# Fitting an antibody to PtxR

The surface this antibody covered on PtxR, a lambda repressor-like protein from Gammaproteobacteria, was largely helical, with hydrophobic side chains lying among lysines and an arginine. The binder was an Fv, a pair of heavy and light variable domains.

Target sequence: MSQNIFELFTDDPVEFNMKHLKAQLFMVLITLIRQKGWNQATAAHELSITKPRMSNLFKGYLDKFSIDALLHMLVRIGYKVDADFDPENKALPLVINLKKAML

Starting binder: VH: EVQLVQSGAEVKKPGSSVKVSCKASGYTFTLPAMNWVRQAPGQGLEWMGEINMFVGLPFYAQKFQGRVTITADKSTSTAYMELSSLRSEDTAVYYCARDEGDDDDDEERQYWGQGTTVTVSS VL: DIQMTQSPSSLSASVGDRVTITCRISENDDSELAWYQQKPGKAPKLLIYAADKLEDGVPSRFSGSGSGTDFTLTISSLQPEDFATYYCQHYDLGLWTFGQGTKLEIK

All structures and binding effects here were predicted from computer-generated interfaces, not measured. A script chose the replacements, and each mutant was built from and compared with the best design so far, called the reference. Numbering runs sequentially along each chain, not by an antibody scheme. Binder residues are marked heavy or light; all others are the target's.

## Mutant 1

Heavy F54I replaced a ring lying against target I5 and F6, while light D92E lengthened an aspartate touching N39 and the Q40 backbone. The predicted hold was neither tighter nor looser, so the reference stayed.

Isoleucine retained I5 and glutamate still hydrogen-bonded to Q40, perhaps preserving enough of the original fit.

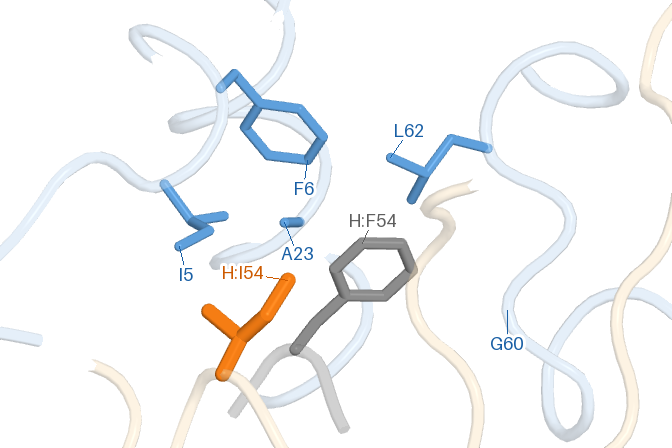
Heavy F54I near target I5 and F6, with the old side chain gray, the new one orange and target residues blue. These views use one predicted model apiece and draw its polar contacts as dashes; some don't hold up in repeat predictions, and the text doesn't count them.

## Mutant 2

Heavy F59Y added a hydroxyl to the ring resting on R34, and light D92S shortened the aspartate beside N39 and Q40. The prediction: no real change in binding.

Tyrosine still lay against R34, and serine bonded to the Q40 backbone, suggesting that this bond needed no negative charge. Neither replacement was kept.

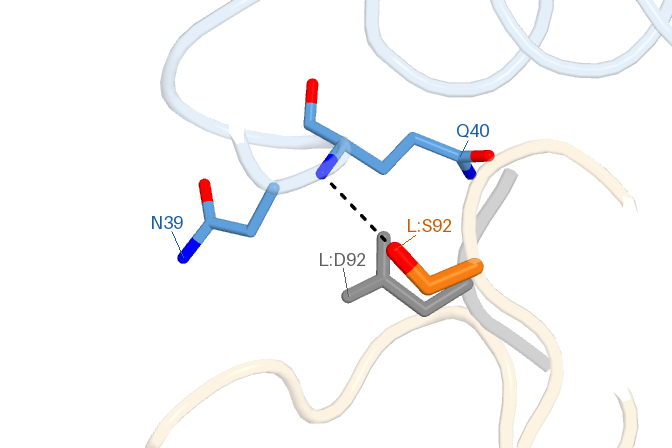
Light D92S beside target N39 and Q40.

## Mutant 3

Light D30L removed the salt-bridge partner of K51, light S31G a serine grazing Q40, and light D92N the charge beside N39 and Q40. The modelled complex was likely looser than with the reference.

No reliable binding arrangement emerged, so contacts could not explain the loss.

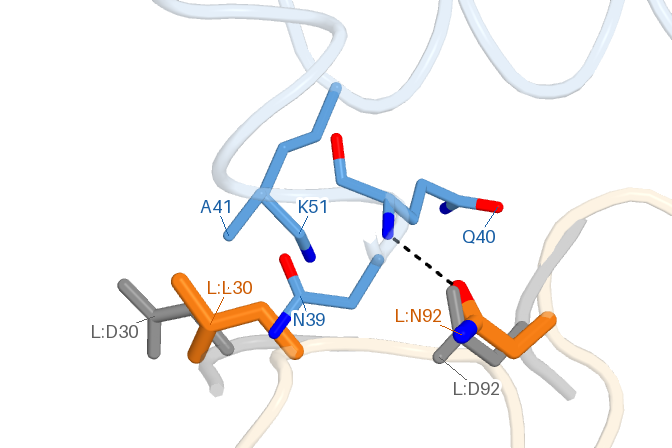
Light D30L and light D92N with target N39, Q40 and K51.

## Mutant 4

Heavy E50D shortened the acid paired with R34, heavy D106W enlarged a residue skimming K64, and light L93Q replaced a leucine nestled among N39, Q40, M54 and F58. Predicted binding worsened greatly.

The binder could not be placed with confidence. A shorter reach toward R34 or a polar amide in a partly hydrophobic site could have been responsible, as could the bulky tryptophan.

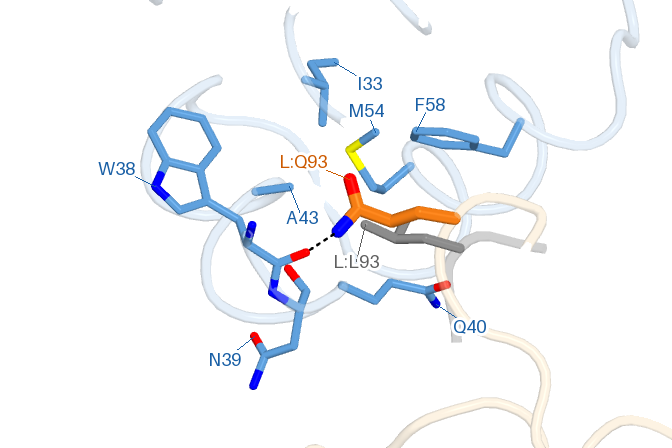
Light L93Q among target N39, Q40, M54 and F58.

## Mutant 5

Heavy F54T removed the ring on I5 and F6, heavy F59L the ring on R34, and light E32H an acid bonded to S55 and K59. With these present, the grip was expected to stay about level, and the reference stood.

The binder shifted: threonine met L62, leucine kept R34, and histidine bonded to Q40. New heavy-chain hydrogen bonds to K59 and N56 may have offset lost salt bridges to K51 and K59.

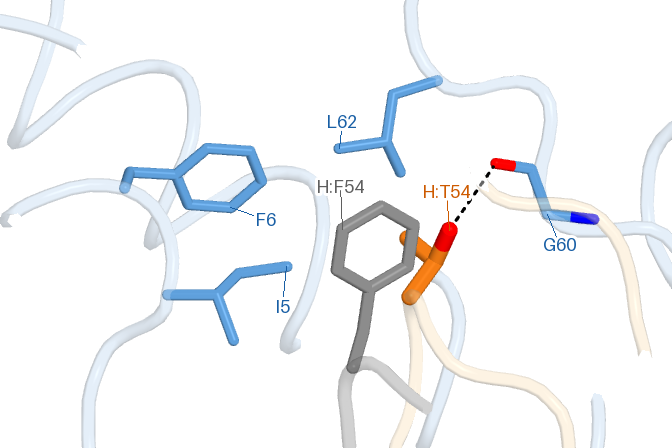
Heavy F54T with target I5, F6 and L62.

## Mutant 6

Heavy F29K replaced a ring that only brushed F9, and heavy G101S a glycine whose backbone bonded to Y61. This mutant was predicted to engage PtxR more tightly and became the reference.

Serine lay against Y61 and hydrogen-bonded to K64, while lysine hardly reached D63. Heavy E108 also gained a bond to Y61. Having a side chain at heavy 101 plausibly helped, though the two replacements were not separated.

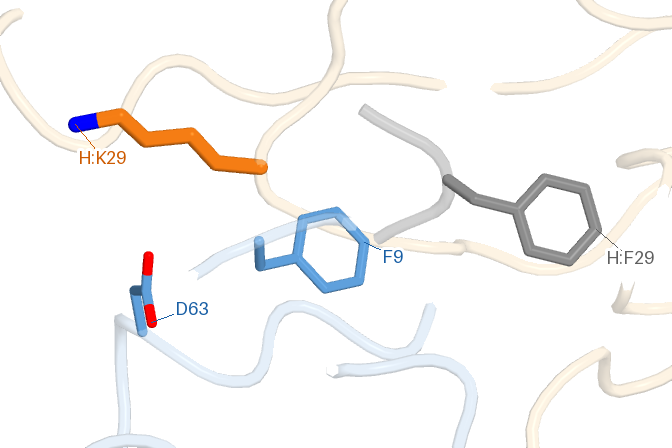
Heavy F29K near target F9 and D63, with the old binder laid onto the new pose.

## Mutant 7

Heavy N52Y enlarged an asparagine grazing I30, and heavy S101Y enlarged the serine at Y61 and K64. The computed effect was a tighter hold, and both were carried forward.

Heavy Y52 settled against F26 and F58, hydrogen-bonding to the F58 backbone, while heavy Y101 leaned on Y61 and K64. Tyrosine can cover both aromatic rings and a lysine's carbon stem, which may have outweighed the lost salt bridge from heavy D99 to K59.

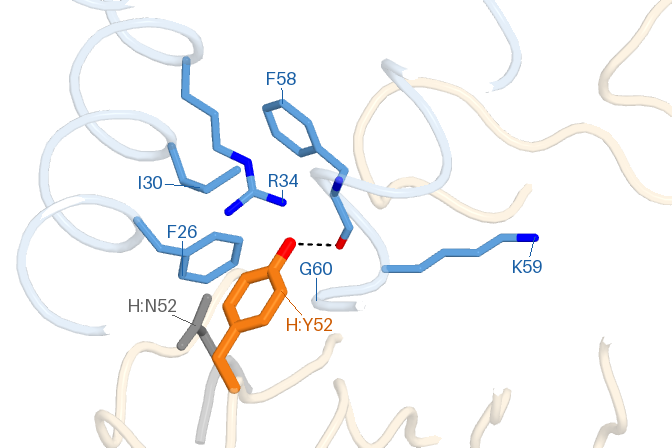
Heavy N52Y among target F26, I30 and F58.

## Mutant 8

Light S31A trimmed a serine just reaching K51, and light Y91N removed a ring lying on S55 and K59. The prediction: a worse binder.

Alanine found no lasting contact, asparagine only skimmed Q40, and light L93 lost its backbone bond to Q40. The missing ring seemed the simplest cause, although light S31 had also been replaced in the weaker mutant 3.

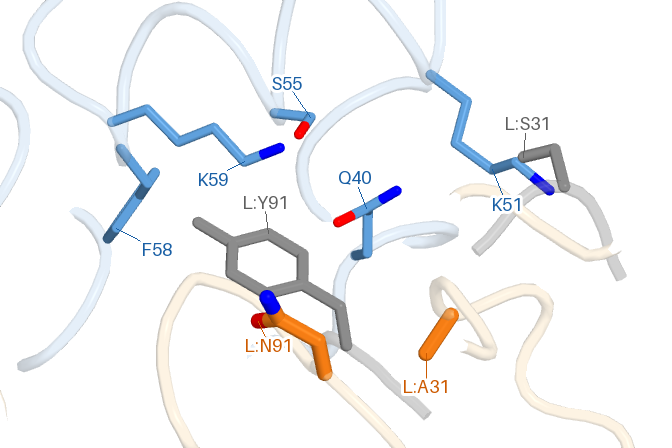
Light Y91N and light S31A with target Q40, K51, S55 and K59.

## Mutant 9

Heavy A33I enlarged an alanine bonded backbone to backbone with K59, and heavy Y52N withdrew the ring from F26 and F58. The modelled complex was likely no different in strength, leaving the reference in place.

Isoleucine pressed on K59 and asparagine on M27. Either new contacts compensated for the ring, or heavy Y52 had contributed little to the earlier gain.

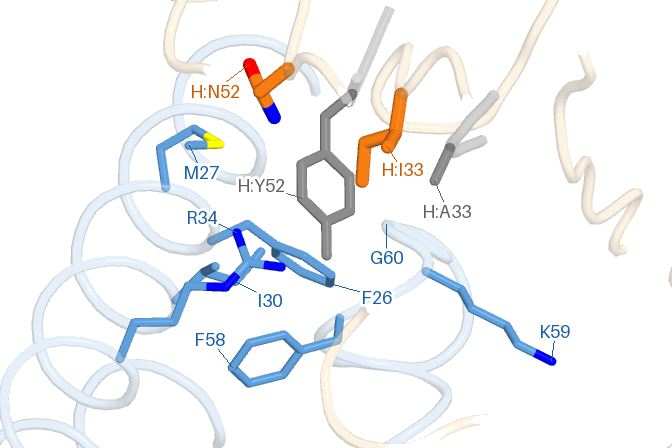
Heavy Y52N and heavy A33I near target F26, M27, F58 and K59.

## Mutant 10

Heavy L31F enlarged a leucine with no stable partner, heavy Y52W the ring at F26 and F58, and light D92Y the aspartate at N39 and Q40. Predicted binding fell sharply.

Yet phenylalanine reached A23, F26, M27, G60 and L62, tryptophan met I30, F58 and G60, and tyrosine retained N39 and Q40. The hydrogen bond to F58 disappeared, but mutant 9 had tolerated that. The contacts did not explain so large a drop.

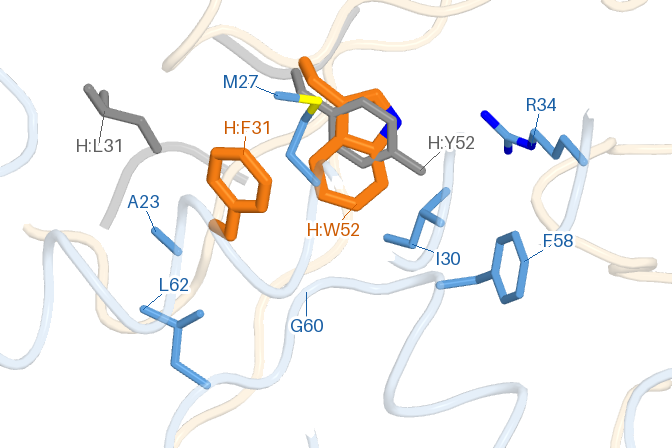
Heavy L31F and heavy Y52W near target M27, I30, F58 and G60, with the old binder laid onto the new pose.

## Mutant 11

Heavy F59L exchanged the ring on R34, and heavy Y101G stripped away the side chain on Y61 and K64. With both present, the hold was expected to loosen.

Leucine still touched R34, but glycine scarcely reached Y61. Since heavy F59L had been tolerated in mutant 5, the emptied heavy 101 site was the likelier cause.

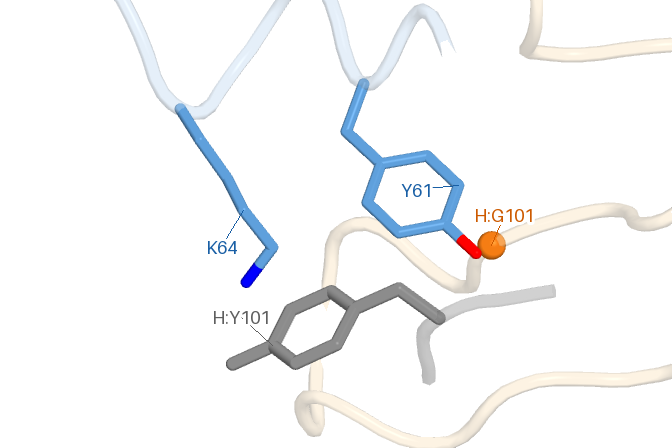
Heavy Y101G beside target Y61 and K64.

## Mutant 12

Heavy L31G and heavy M53P replaced residues without persistent target contacts, and heavy E100D shortened an acid brushing Y61. The mutant was predicted to engage more tightly and became the reference.

None of the new residues made substantial contact, but the binder shifted and heavy T30 met I5. Glycine permits unusual backbone angles and proline restricts them, so altered loop shape may have helped. Direct contacts offered little explanation.

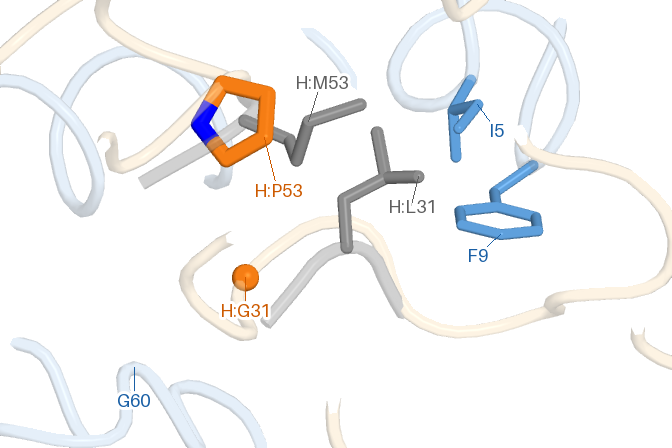
Heavy L31G and heavy M53P with target I5, F9 and G60.

## Mutant 13

Heavy D100G removed the acid grazing Y61, and light D30L the acid paired with K51. The computed hold was neither tighter nor looser, and neither replacement was kept.

Glycine's backbone bonded to Y61, while leucine had no regular partner. The K51 salt bridge therefore looked dispensable here, or at least replaceable by contacts elsewhere.

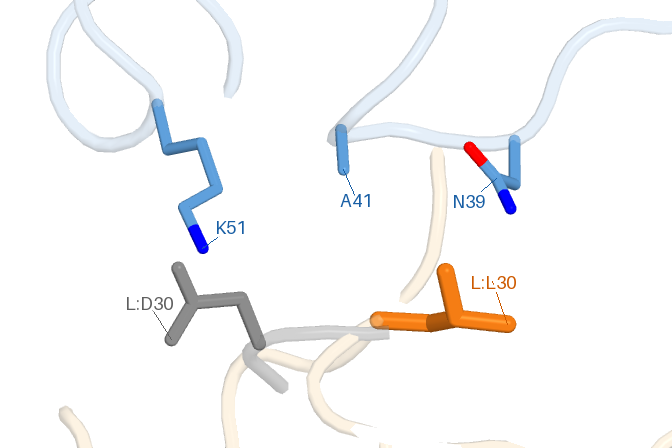
Light D30L near target N39, A41 and K51.

## Mutant 14

Heavy D99S replaced an acid against Y61, and light E32T one that hydrogen-bonded to Q40 and S55 and paired with K59. The prediction: essentially unchanged binding, so the reference stayed.

Serine kept Y61, threonine merely brushed Q40, and light D30 lost its K51 salt bridge. Such bridges may have added little, since water competes for charged groups.

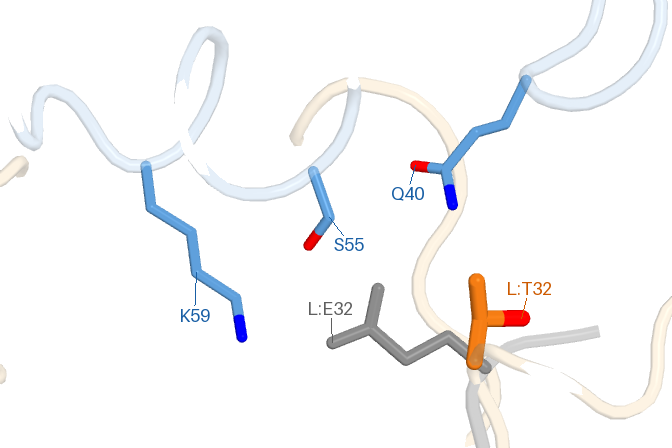
Light E32T with target Q40, S55 and K59.

## Mutant 15

Heavy Y27F altered a tyrosine with no consistent contact, and heavy Y101L the one on Y61 and K64. The modelled complex was likely about as tight as the reference, which was retained.

Phenylalanine reached I5, and leucine covered both Y61 and K64, suggesting that heavy 101 did not need an aromatic ring.

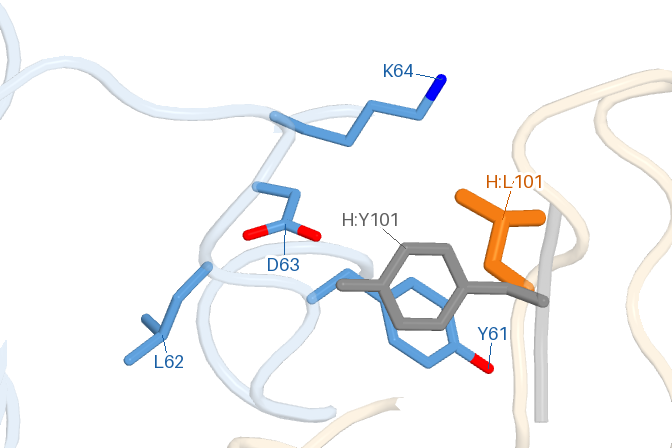
Heavy Y101L beside target Y61 and K64.

## Mutant 16

Heavy A33Y enlarged the alanine bonded to the K59 backbone, heavy L57I reshaped a leucine on M27 and I30, and light G94Y replaced a glycine skimming R34 and F58. Predicted binding worsened.

Both new tyrosines pressed on F58 and K59, and isoleucine kept only M27. Heavy Y33 took over the bond to the F58 backbone from heavy Y52, suggesting that the rings competed for limited room.

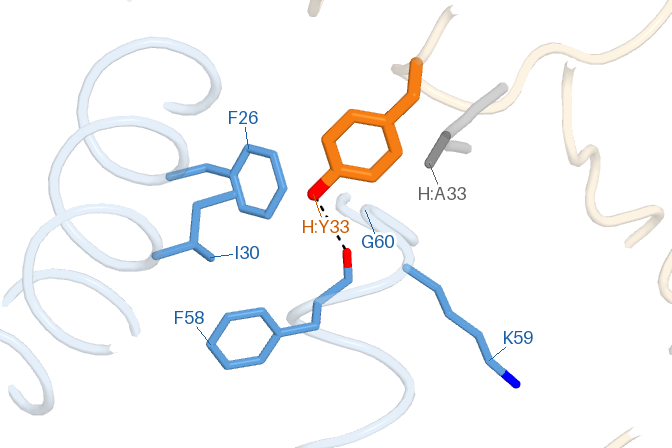
Heavy A33Y among target F26, I30, F58 and K59.

## Mutant 17

Heavy F59L again replaced the ring on R34, now with heavy Y101V replacing the ring on Y61 and K64. With this pair, the grip was expected to hold steady, and the reference stood.

Both new side chains kept those partners. The contrast with mutant 11, though that was built on an earlier reference, suggested that valine supplied packing that glycine could not.

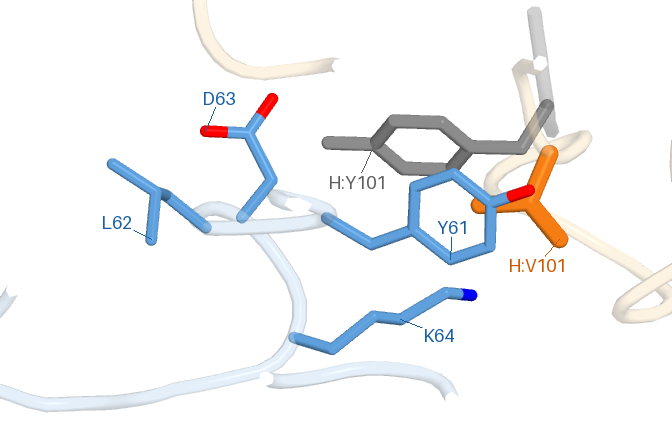
Heavy Y101V beside target Y61 and K64.

## Mutant 18

Heavy P32F replaced a proline on Y61, heavy A33G the alanine bonded to K59, and heavy Y101F the tyrosine on Y61 and K64. This mutant was predicted to engage far less tightly than the reference.

Heavy F101 kept its partners, but heavy F32 met G60 instead of Y61, heavy G33 lost the backbone bond, and heavy Y52 left F26 and G60. Disturbance of the first heavy-chain binding loop was the likeliest explanation.

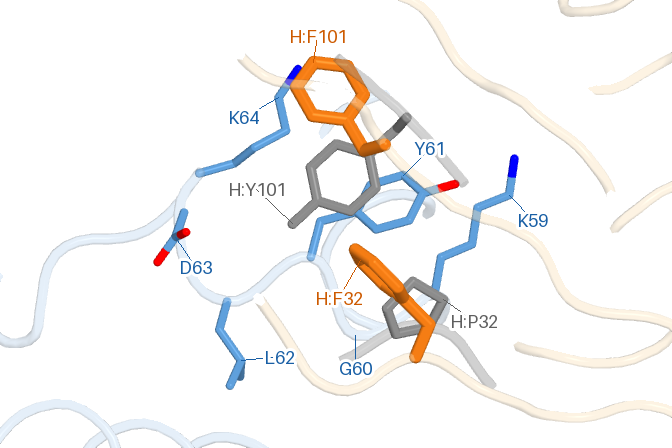
Heavy P32F and heavy Y101F with target G60, Y61 and K64.

## The resulting design

The best design was mutant 12: VH: EVQLVQSGAEVKKPGSSVKVSCKASGYTKTGPAMNWVRQAPGQGLEWMGEIYPFVGLPFYAQKFQGRVTITADKSTSTAYMELSSLRSEDTAVYYCARDDYDDDDDEERQYWGQGTTVTVSS VL: DIQMTQSPSSLSASVGDRVTITCRISENDDSELAWYQQKPGKAPKLLIYAADKLEDGVPSRFSGSGSGTDFTLTISSLQPEDFATYYCQHYDLGLWTFGQGTKLEIK

It carried heavy F29K, heavy L31G, heavy N52Y, heavy M53P, heavy E100D and heavy G101Y with the original light chain, and was predicted to bind far better than the start, through a confidently modelled interface.

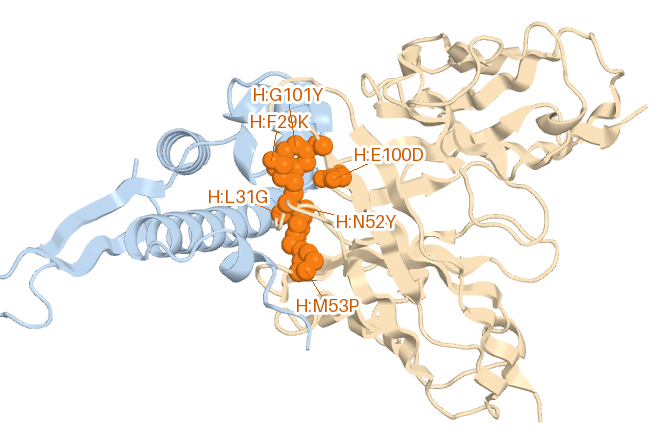
The final complex, with the target pale blue, the binder pale orange and side chains that differ from the start as orange spheres.

## What PtxR wanted from a binder

The predictions favored a side chain at heavy 101 that covered target Y61 and K64: tyrosine, leucine or valine rather than glycine. Heavy Y52, heavy F54, heavy V55 and heavy L57 covered the hydrophobic patch around F26, M27 and F58, though not every ring was indispensable. Nearby, the preferred loop had compact residues, with heavy G31 followed by heavy P32 on Y61 and heavy A33 bonded to the K59 backbone.

The favored design also kept an acid at heavy 50 opposite R34, a ring at light 91 against K59, and leucine at light 93 against M54 and F58. Heavy 59 accepted phenylalanine, tyrosine or leucine, and the acids at light 30 and light 32 could each be lost in some combinations.

Because replacements came in groups, blame remained tentative. The predictions argued against polar amides at light 91 or light 93, replacing heavy P32 and heavy A33 together, and adding several large rings in combinations that included heavy 31 or heavy 33, even when those rings touched more of the target.